User: The target is quercetin 2,3-dioxygenase from Enterobacterales: MRLRAAQLVLSPDAREGSLKVFQDMTLSRWALKKDEQSVYPIQAERRVWIQVVHGNVSINGHKAGSSDAFAIWDETALSIHADEDSEILLFDLPPV

The starting nanobody, numbered sequentially: QVQLQESGGGLVQAGGSLRLSCAASGSTSSIFAMGWYRQAPGKQRELVAVIAGGLIIYADSVKGRFTISRDNAKNTVYLQMDSLRPEDTAVYYCNAKTSGRDMGQYWGQGTQVTVSS

The two are predicted to dock like this:
């Protein structure tokens, strides 16, 4: 349930007030409160890169803290849980 | 592969300024984000700034003092560091994130910044 925690910031068509990029990607900025849970569906074999700006999160059971980043592929959804108040960047990237 | 080369580090007195540069070469068309991280002795590498498209994010500790910018034509990012403090002393690393088959991230060799009090 995406919701109030996430804001679309970059997109190929500048939708939802986001800035235009010239790549097939979106970037959303997520502000999560401690213990907040959210699900991000991944479309059509797309891949995701997560950058933790600050805080601590668990993504599909994998913990990540401030400044950590990791790539996600071969998933159809991300279950995102904030272990602390957290800010993350979620890059939605094209399939191979 | 992507290769990153940092430059511009050095010794500076507190309150001074430095400008770091990072040139990307190689297979640069898949880069979707670039940024700067730093690592002080005995500490974990921490995010300083990220630039992706028109988005720029700074760590709270550097906001208002550091400015990241990018020369799109040269695949080069810069970090202008003003009002430097001794706690900014660290090795600064350029980072690039790539999409596609070889999705991953790449790091430069690092450039030392030392801020004396």
């Amino acid at each position: 349930m995406r919701l109030r925690a996430a804001q679309l910031v970059l997109s190929p068509d500048a939708r939802e007030g986001s800035l235009k990029v010239f790549q097939d990607m979106t970037l959303s900025r997520w502000a999560l409160k401690k213990d907040e849970q959210s699900v991000y569906p991944i479309q059509a074999e797309r891949r995701v890169w997560i950058q933790v700006v600050h805080g601590n999160v668990s993504i599909n059971g994998h913990k990540a803290g401030s400044s950590d980043a990791f790539a996600i592929w071969d998933e159809t959804a991300l279950s995102i849980h904030a272990d602390e108040d957290s800010e993350i960047l979620l890059f939605d990237l094209p399939p191979v | 592969q992507v290769q990153l080369q940092e430059s511009g580090g050095g010794l500076v007195q507190a309150g001074g300024s430095l400008r770091l540069s990072c040139a990307a070469s190689g297979s640069t068309s898949s880069i979707f984000a670039m940024g700067w991280y730093r690592q002080a002795p005995g500490k974990q590498r921490e995010l300083v700034a990220v630039i992706a498209g028109g988005l720029i994010i700074y760590a709270d500790s550097v906001k208002g003092r550091f400015t990241i910018s990018r020369d799109n034509a040269k695949n080069t990012v810069y970090l202008q560091m003003d009002s430097l403090r001794p706690e900014d002393t660290a090795v600064y690393y350029c980072n690039a994130k790539t999409s596609g088959r070889d999705m991953g991230q790449y790091w430069g060799q690092g450039t030392q910044v030392t801020v004396s009090s």

Model: None of these binders has been made or tested; structures and binding effects are predictions.

User: Binder F32 packs against target W49, F91 and L93, while G53 grazes target L10 and V21. Does F32L+G53S gain affinity?

Model: No, predicted affinity falls. S53 meets target L10, and backbone hydrogen bonds form to target W49 and R47, but one to Q23 disappears. L32 keeps only target L93, so lost aromatic packing may contribute.

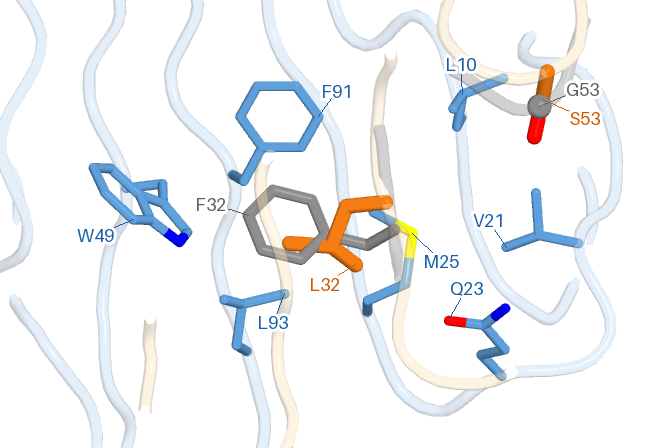
F32L+G53S near target L10, W49, F91 and L93, with old side chains gray, new ones orange and target residues blue. Here and below, any dashes link polar atoms that lie close in one sampled model; the description keeps to bonds found in a majority of the models.

User: Binder L55 lies against target V9, L10 and L27. Changing it alongside F32, does F32I+L55D strengthen binding?

Model: Yes, predicted binding strengthens, making this the parent sequence. I32 preserves the phenylalanine's contacts, while D55 keeps the leucine's and adds a salt bridge to target R29. Binder I56 and T98 gain backbone hydrogen bonds to target R29 and W49. Pairing charges without sacrificing packing plausibly helps.

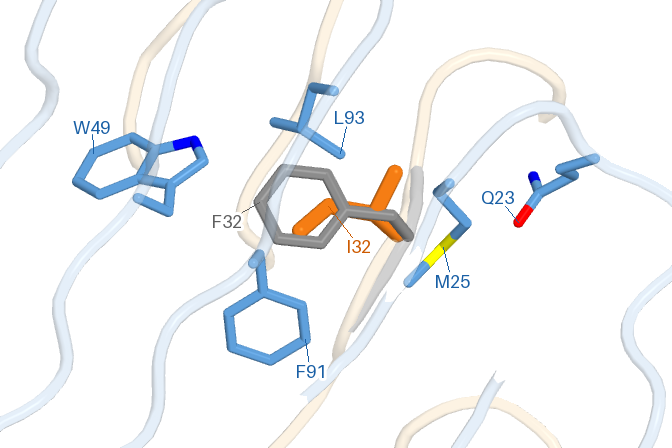
F32I near target W49, F91 and L93.

User: Binder I31 brushes target Q23, G54 brushes target L10 and L19, and I57 contacts target R29, V53 and L89. How does I31L+I32V+G54S+I57Y change affinity?

Model: It probably lowers it sharply. The shorter V32 loses target W49, Y57 loses target V53, and the salt bridge and backbone bond to target R29 disappear. These losses apparently outweigh new backbone bonds to target R47.

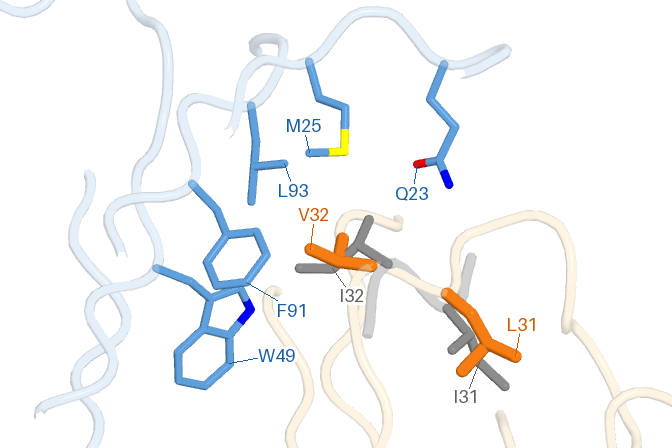
I31L+I32V near target Q23, W49, F91 and L93.

User: Binder G100 skims target R47 and V96, as I31 does target Q23. Is I31K+G100W a worse binder than the parent sequence?

Model: Yes, it is predicted to bind far worse. No reliable pose emerges, so contacts cannot explain it, though tryptophan may not fit where glycine sits.

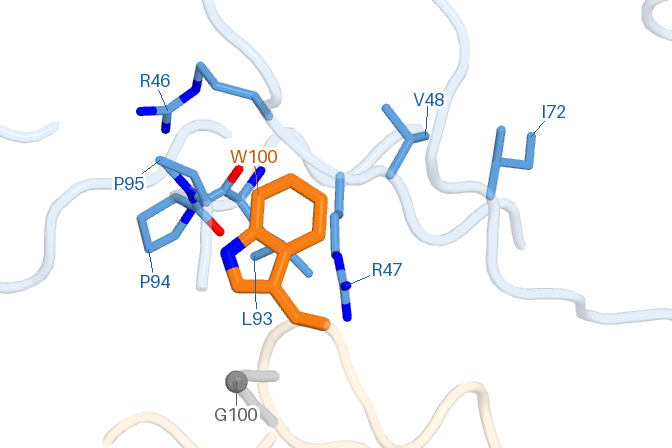
G100W overlaid on the parent's pose, near target R47, V48 and L93.

User: Binder S99 contacts target L93, S29 grazes target Q23, G104 grazes target W49, and Y58 has no steady contact. Is binding diminished in S29R+Y58L+S99T+G104E?

Model: No, predicted binding is enhanced, and all four replacements carry forward. T99 keeps target L93, and both it and the binder's G100 backbone hydrogen-bond to target R47, although packing against target L27 and V96 is lost. Better CDR3 anchoring may be responsible, but this step isolates no replacement.

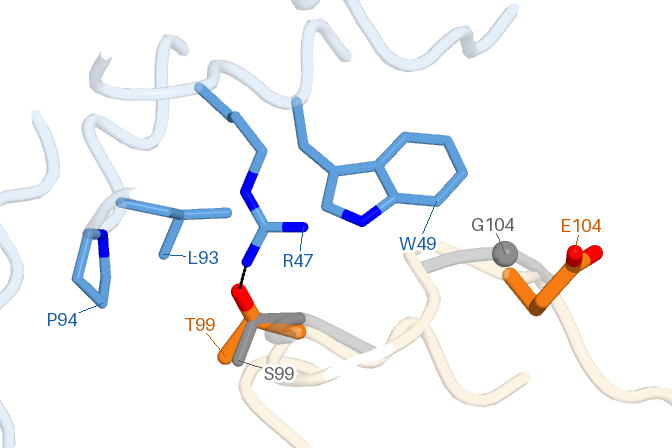
S99T+G104E near target R47, W49 and L93.

User: Binder K97 rests on target W49 and hydrogen-bonds to target Q51; I32 still contacts target W49, F91 and L93. Predict how I32V+K97R affects complex formation.

Model: It is predicted to be strongly disfavoured, with no dependable pose. Changing two neighbours of target W49 may disrupt the fit around its ring.

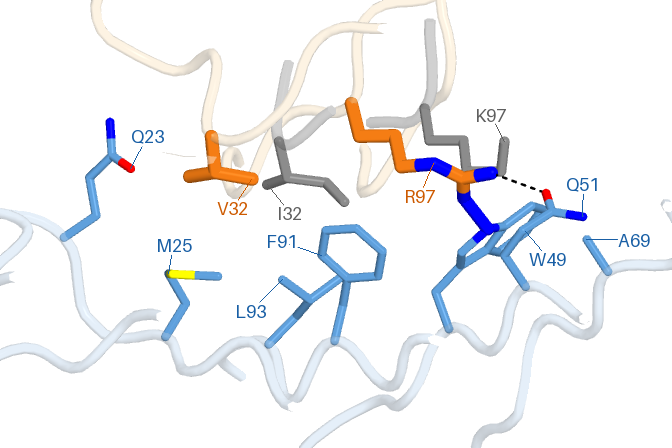
I32V+K97R near target W49, Q51 and F91.

User: Binder G100 bonds through its backbone to target R47, and Q105 leans on target W49. Does G100S+Q105E gain affinity?

Model: No, predicted affinity drops steeply, and the pose is uncertain. The loop may need glycine's flexibility, or tolerate another negative charge poorly.

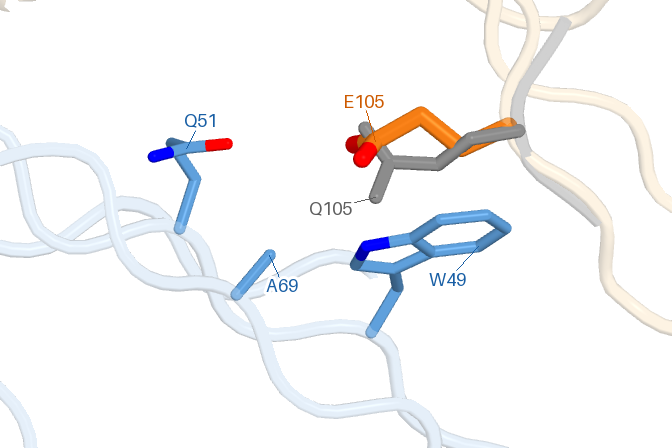
Q105E near target W49, Q51 and A69.

User: Binder D55 currently contacts target V9 and L10, and K97 engages target W49 and Q51. Does D55W+K97I strengthen the binder's hold?

Model: No, modelled binding gets much weaker. W55 adds target L27, R29 and L89, and I97 reaches target F91 but cannot hydrogen-bond to Q51. Binder I32 loses target W49, and binder L47 loses target Q51 and its backbone bond to S67. The added hydrophobic packing seems to come at the expense of existing anchors.

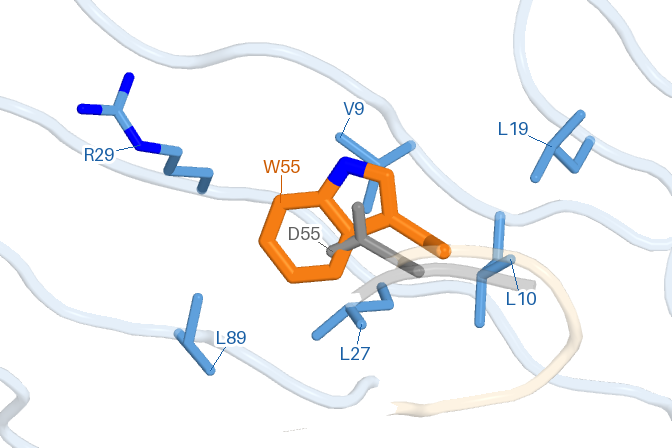
D55W near target V9, L10, L27, R29 and L89.

User: Binder E104 only skims target W49, while binder I32, G54 and D55 sit as before. How does I32L+G54N+D55S+E104N change affinity?

Model: It probably lowers it greatly. L32 keeps the isoleucine's partners, but S55 loses target V9, binder L47 leaves target S67, and binder I57 leaves target V53. This suggests loosening across CDR2 and the framework.

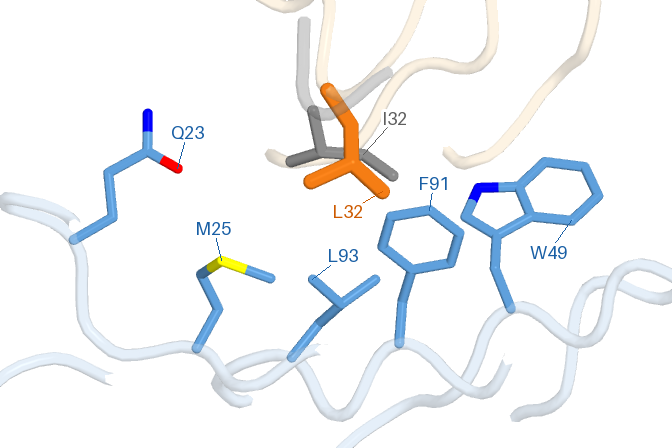
I32L near target W49, F91 and L93.

User: Binder A33 sits against target F91, and I57 against target R29, V53 and L89. Does A33Y+I57W bind worse than the parent sequence?

Model: Yes, it is expected to bind far worse. It cannot be placed reliably; two large rings may overcrowd these sites.

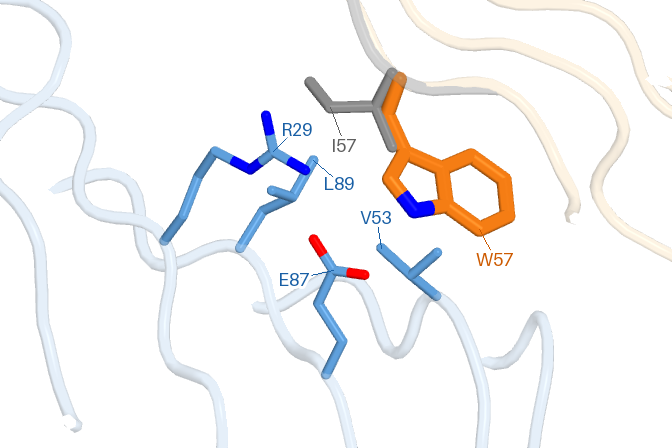
I57W overlaid on the parent's pose, near target R29, V53 and L89.

User: Returning to binder G100 and Q105, beside target R47 and W49, is binding diminished in G100N+Q105F?

Model: Yes, predicted binding is greatly diminished, without a settled pose. Neither replacement adds charge, so losing glycine is a plausible common cause, though G100 is not changed alone.

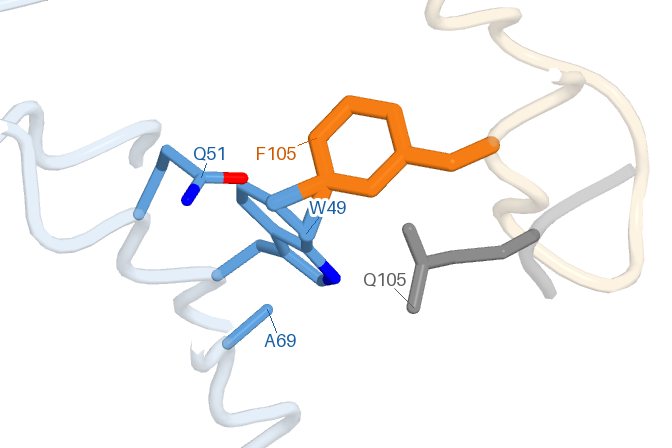
Q105F near target W49, Q51 and A69.

User: Binder M103 nestles among target R47, V48, W49 and A71, and K97 engages target W49 and Q51. Predict how K97V+M103Q affects complex formation.

Model: It is predicted to be heavily disfavoured. No trustworthy pose shows why, but valine cannot supply lysine's hydrogen bond, and polar glutamine may suit methionine's largely hydrophobic site poorly.

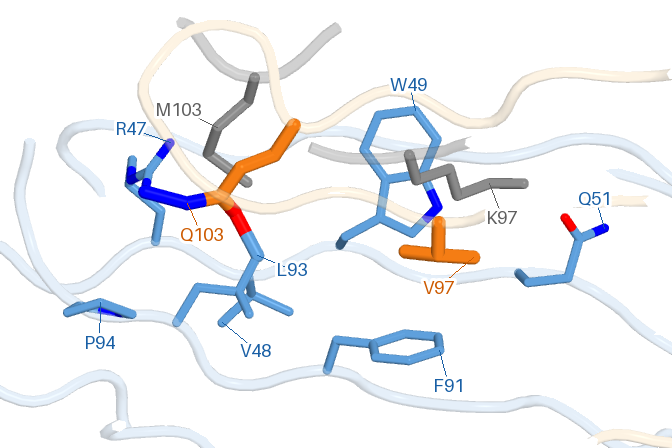
K97V+M103Q near target R47, V48, W49 and Q51.

User: Binder I56 grazes target R29, and I57 packs against target R29, V53 and L89. Does I56A+I57T gain affinity?

Model: Yes, predicted affinity improves, and this becomes the parent sequence. T57 keeps target V53 and L89 while hydrogen-bonding to R29, and binder D55 regains target L27. Threonine, branched like isoleucine but carrying a hydroxyl, probably suits this mixed surface, though A56 may contribute.

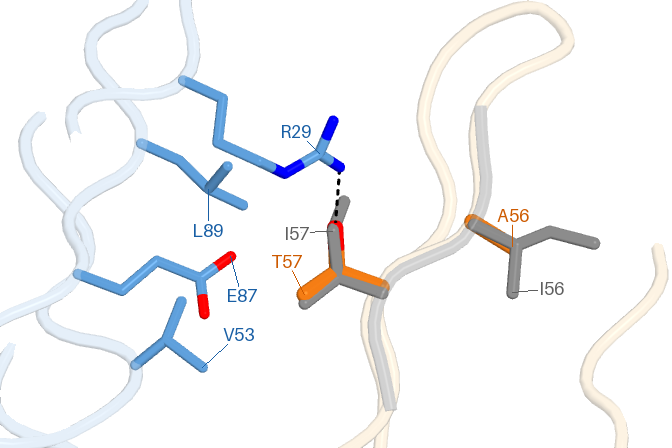
I56A+I57T near target R29, V53 and L89.

User: Binder D55 now contacts target V9, L10 and L27 and salt-bridges to target R29. Binder T98 bonds through its backbone to target W49; binder I32 and G54 sit as before. Does I32F+G54L+D55G+T98N strengthen binding?

Model: No, computed binding gets much weaker, leaving no credible pose. Removing the salt bridge is one possible cause among several.

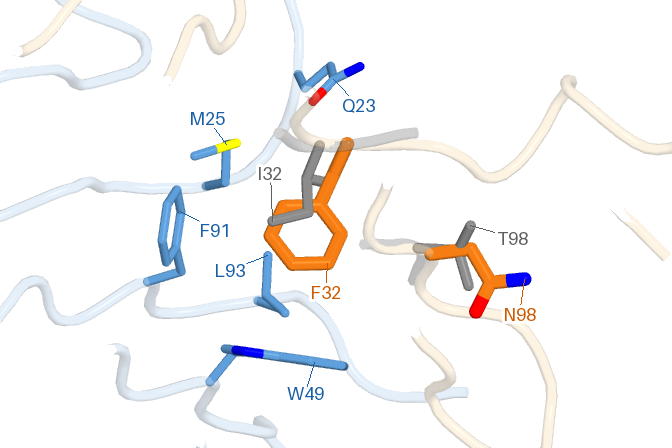
I32F+T98N near target W49, F91 and L93.

User: Binder I32, Q105 and, marginally, E104 touch target W49, while D55 pairs with target R29. How does I32F+D55R+E104G+Q105E change affinity?

Model: It probably lowers it sharply. The placement is unresolved, but binder R55 could repel target R29.

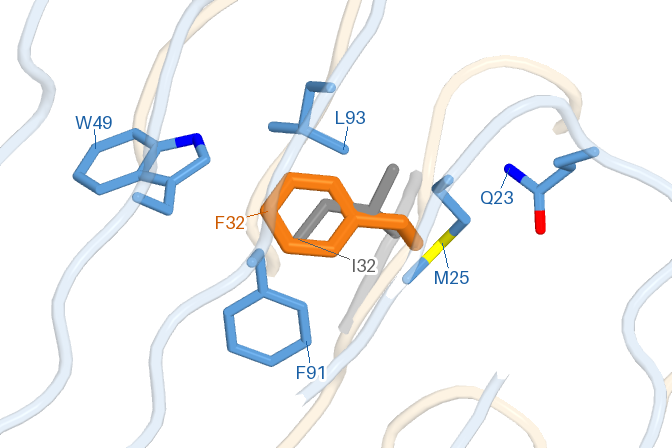
I32F overlaid on the parent's pose, near target W49, F91 and L93.

User: Binder G53 and G54 brush target L10, T57 bonds to target R29, and M103 lies among target R47, V48, W49 and A71. Is G53A+G54N+T57D+M103L a worse binder than the parent sequence?

Model: Yes, it is predicted to be far worse. There are no reliable contacts to interpret, though replacing both glycines might strain CDR2.

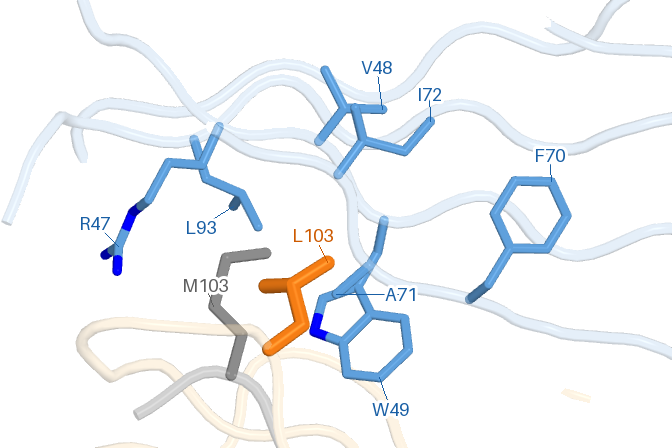
M103L overlaid on the parent's pose, near target R47, V48, W49 and A71.

User: Which design is best overall, and what does this target want?

Model: The best carries S29R+F32I+L55D+I56A+I57T+Y58L+S99T+G104E and is predicted to bind far better than the start, with a confidently modelled interface: QVQLQESGGGLVQAGGSLRLSCAASGSTRSIIAMGWYRQAPGKQRELVAVIAGGDATLADSVKGRFTISRDNAKNTVYLQMDSLRPEDTAVYYCNAKTTGRDMEQYWGQGTQVTVSS

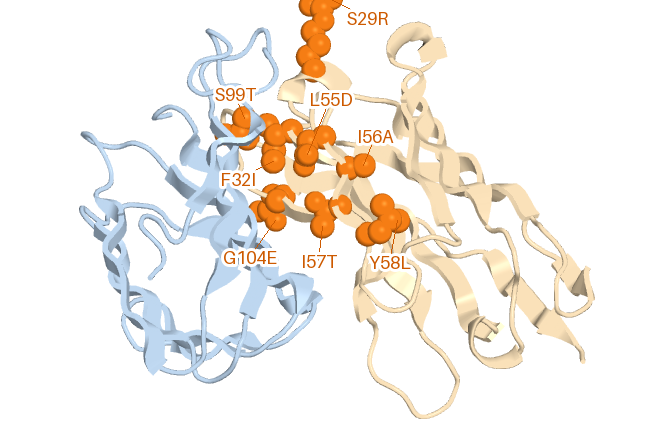
The final complex, target pale blue and binder pale orange, with side chains that differ from the start as orange spheres.

The predictions favor close hydrophobic packing on the target's strands, bordered by polar bonds. Target W49, F91 and L93 are covered by the binder's branched I32, small A33 and A52, and long, flexible K97, M103 and Q105. Binder Y37 and K97 hydrogen-bond to target Q51, while binder L47 and T98 make backbone bonds to target S67 and W49.

The target's arginines appear to prefer compact polar partners: the binder's acidic D55 and hydroxyl-bearing T57 for target R29, and its T99 and G100 backbone for target R47.

The predictions disfavour variants with large aromatics at binder positions 33, 55 or 57, valine at 32, or replacements of G54, D55, K97, G100, M103 or Q105. Every step combines replacements, so these individual preferences remain inferences.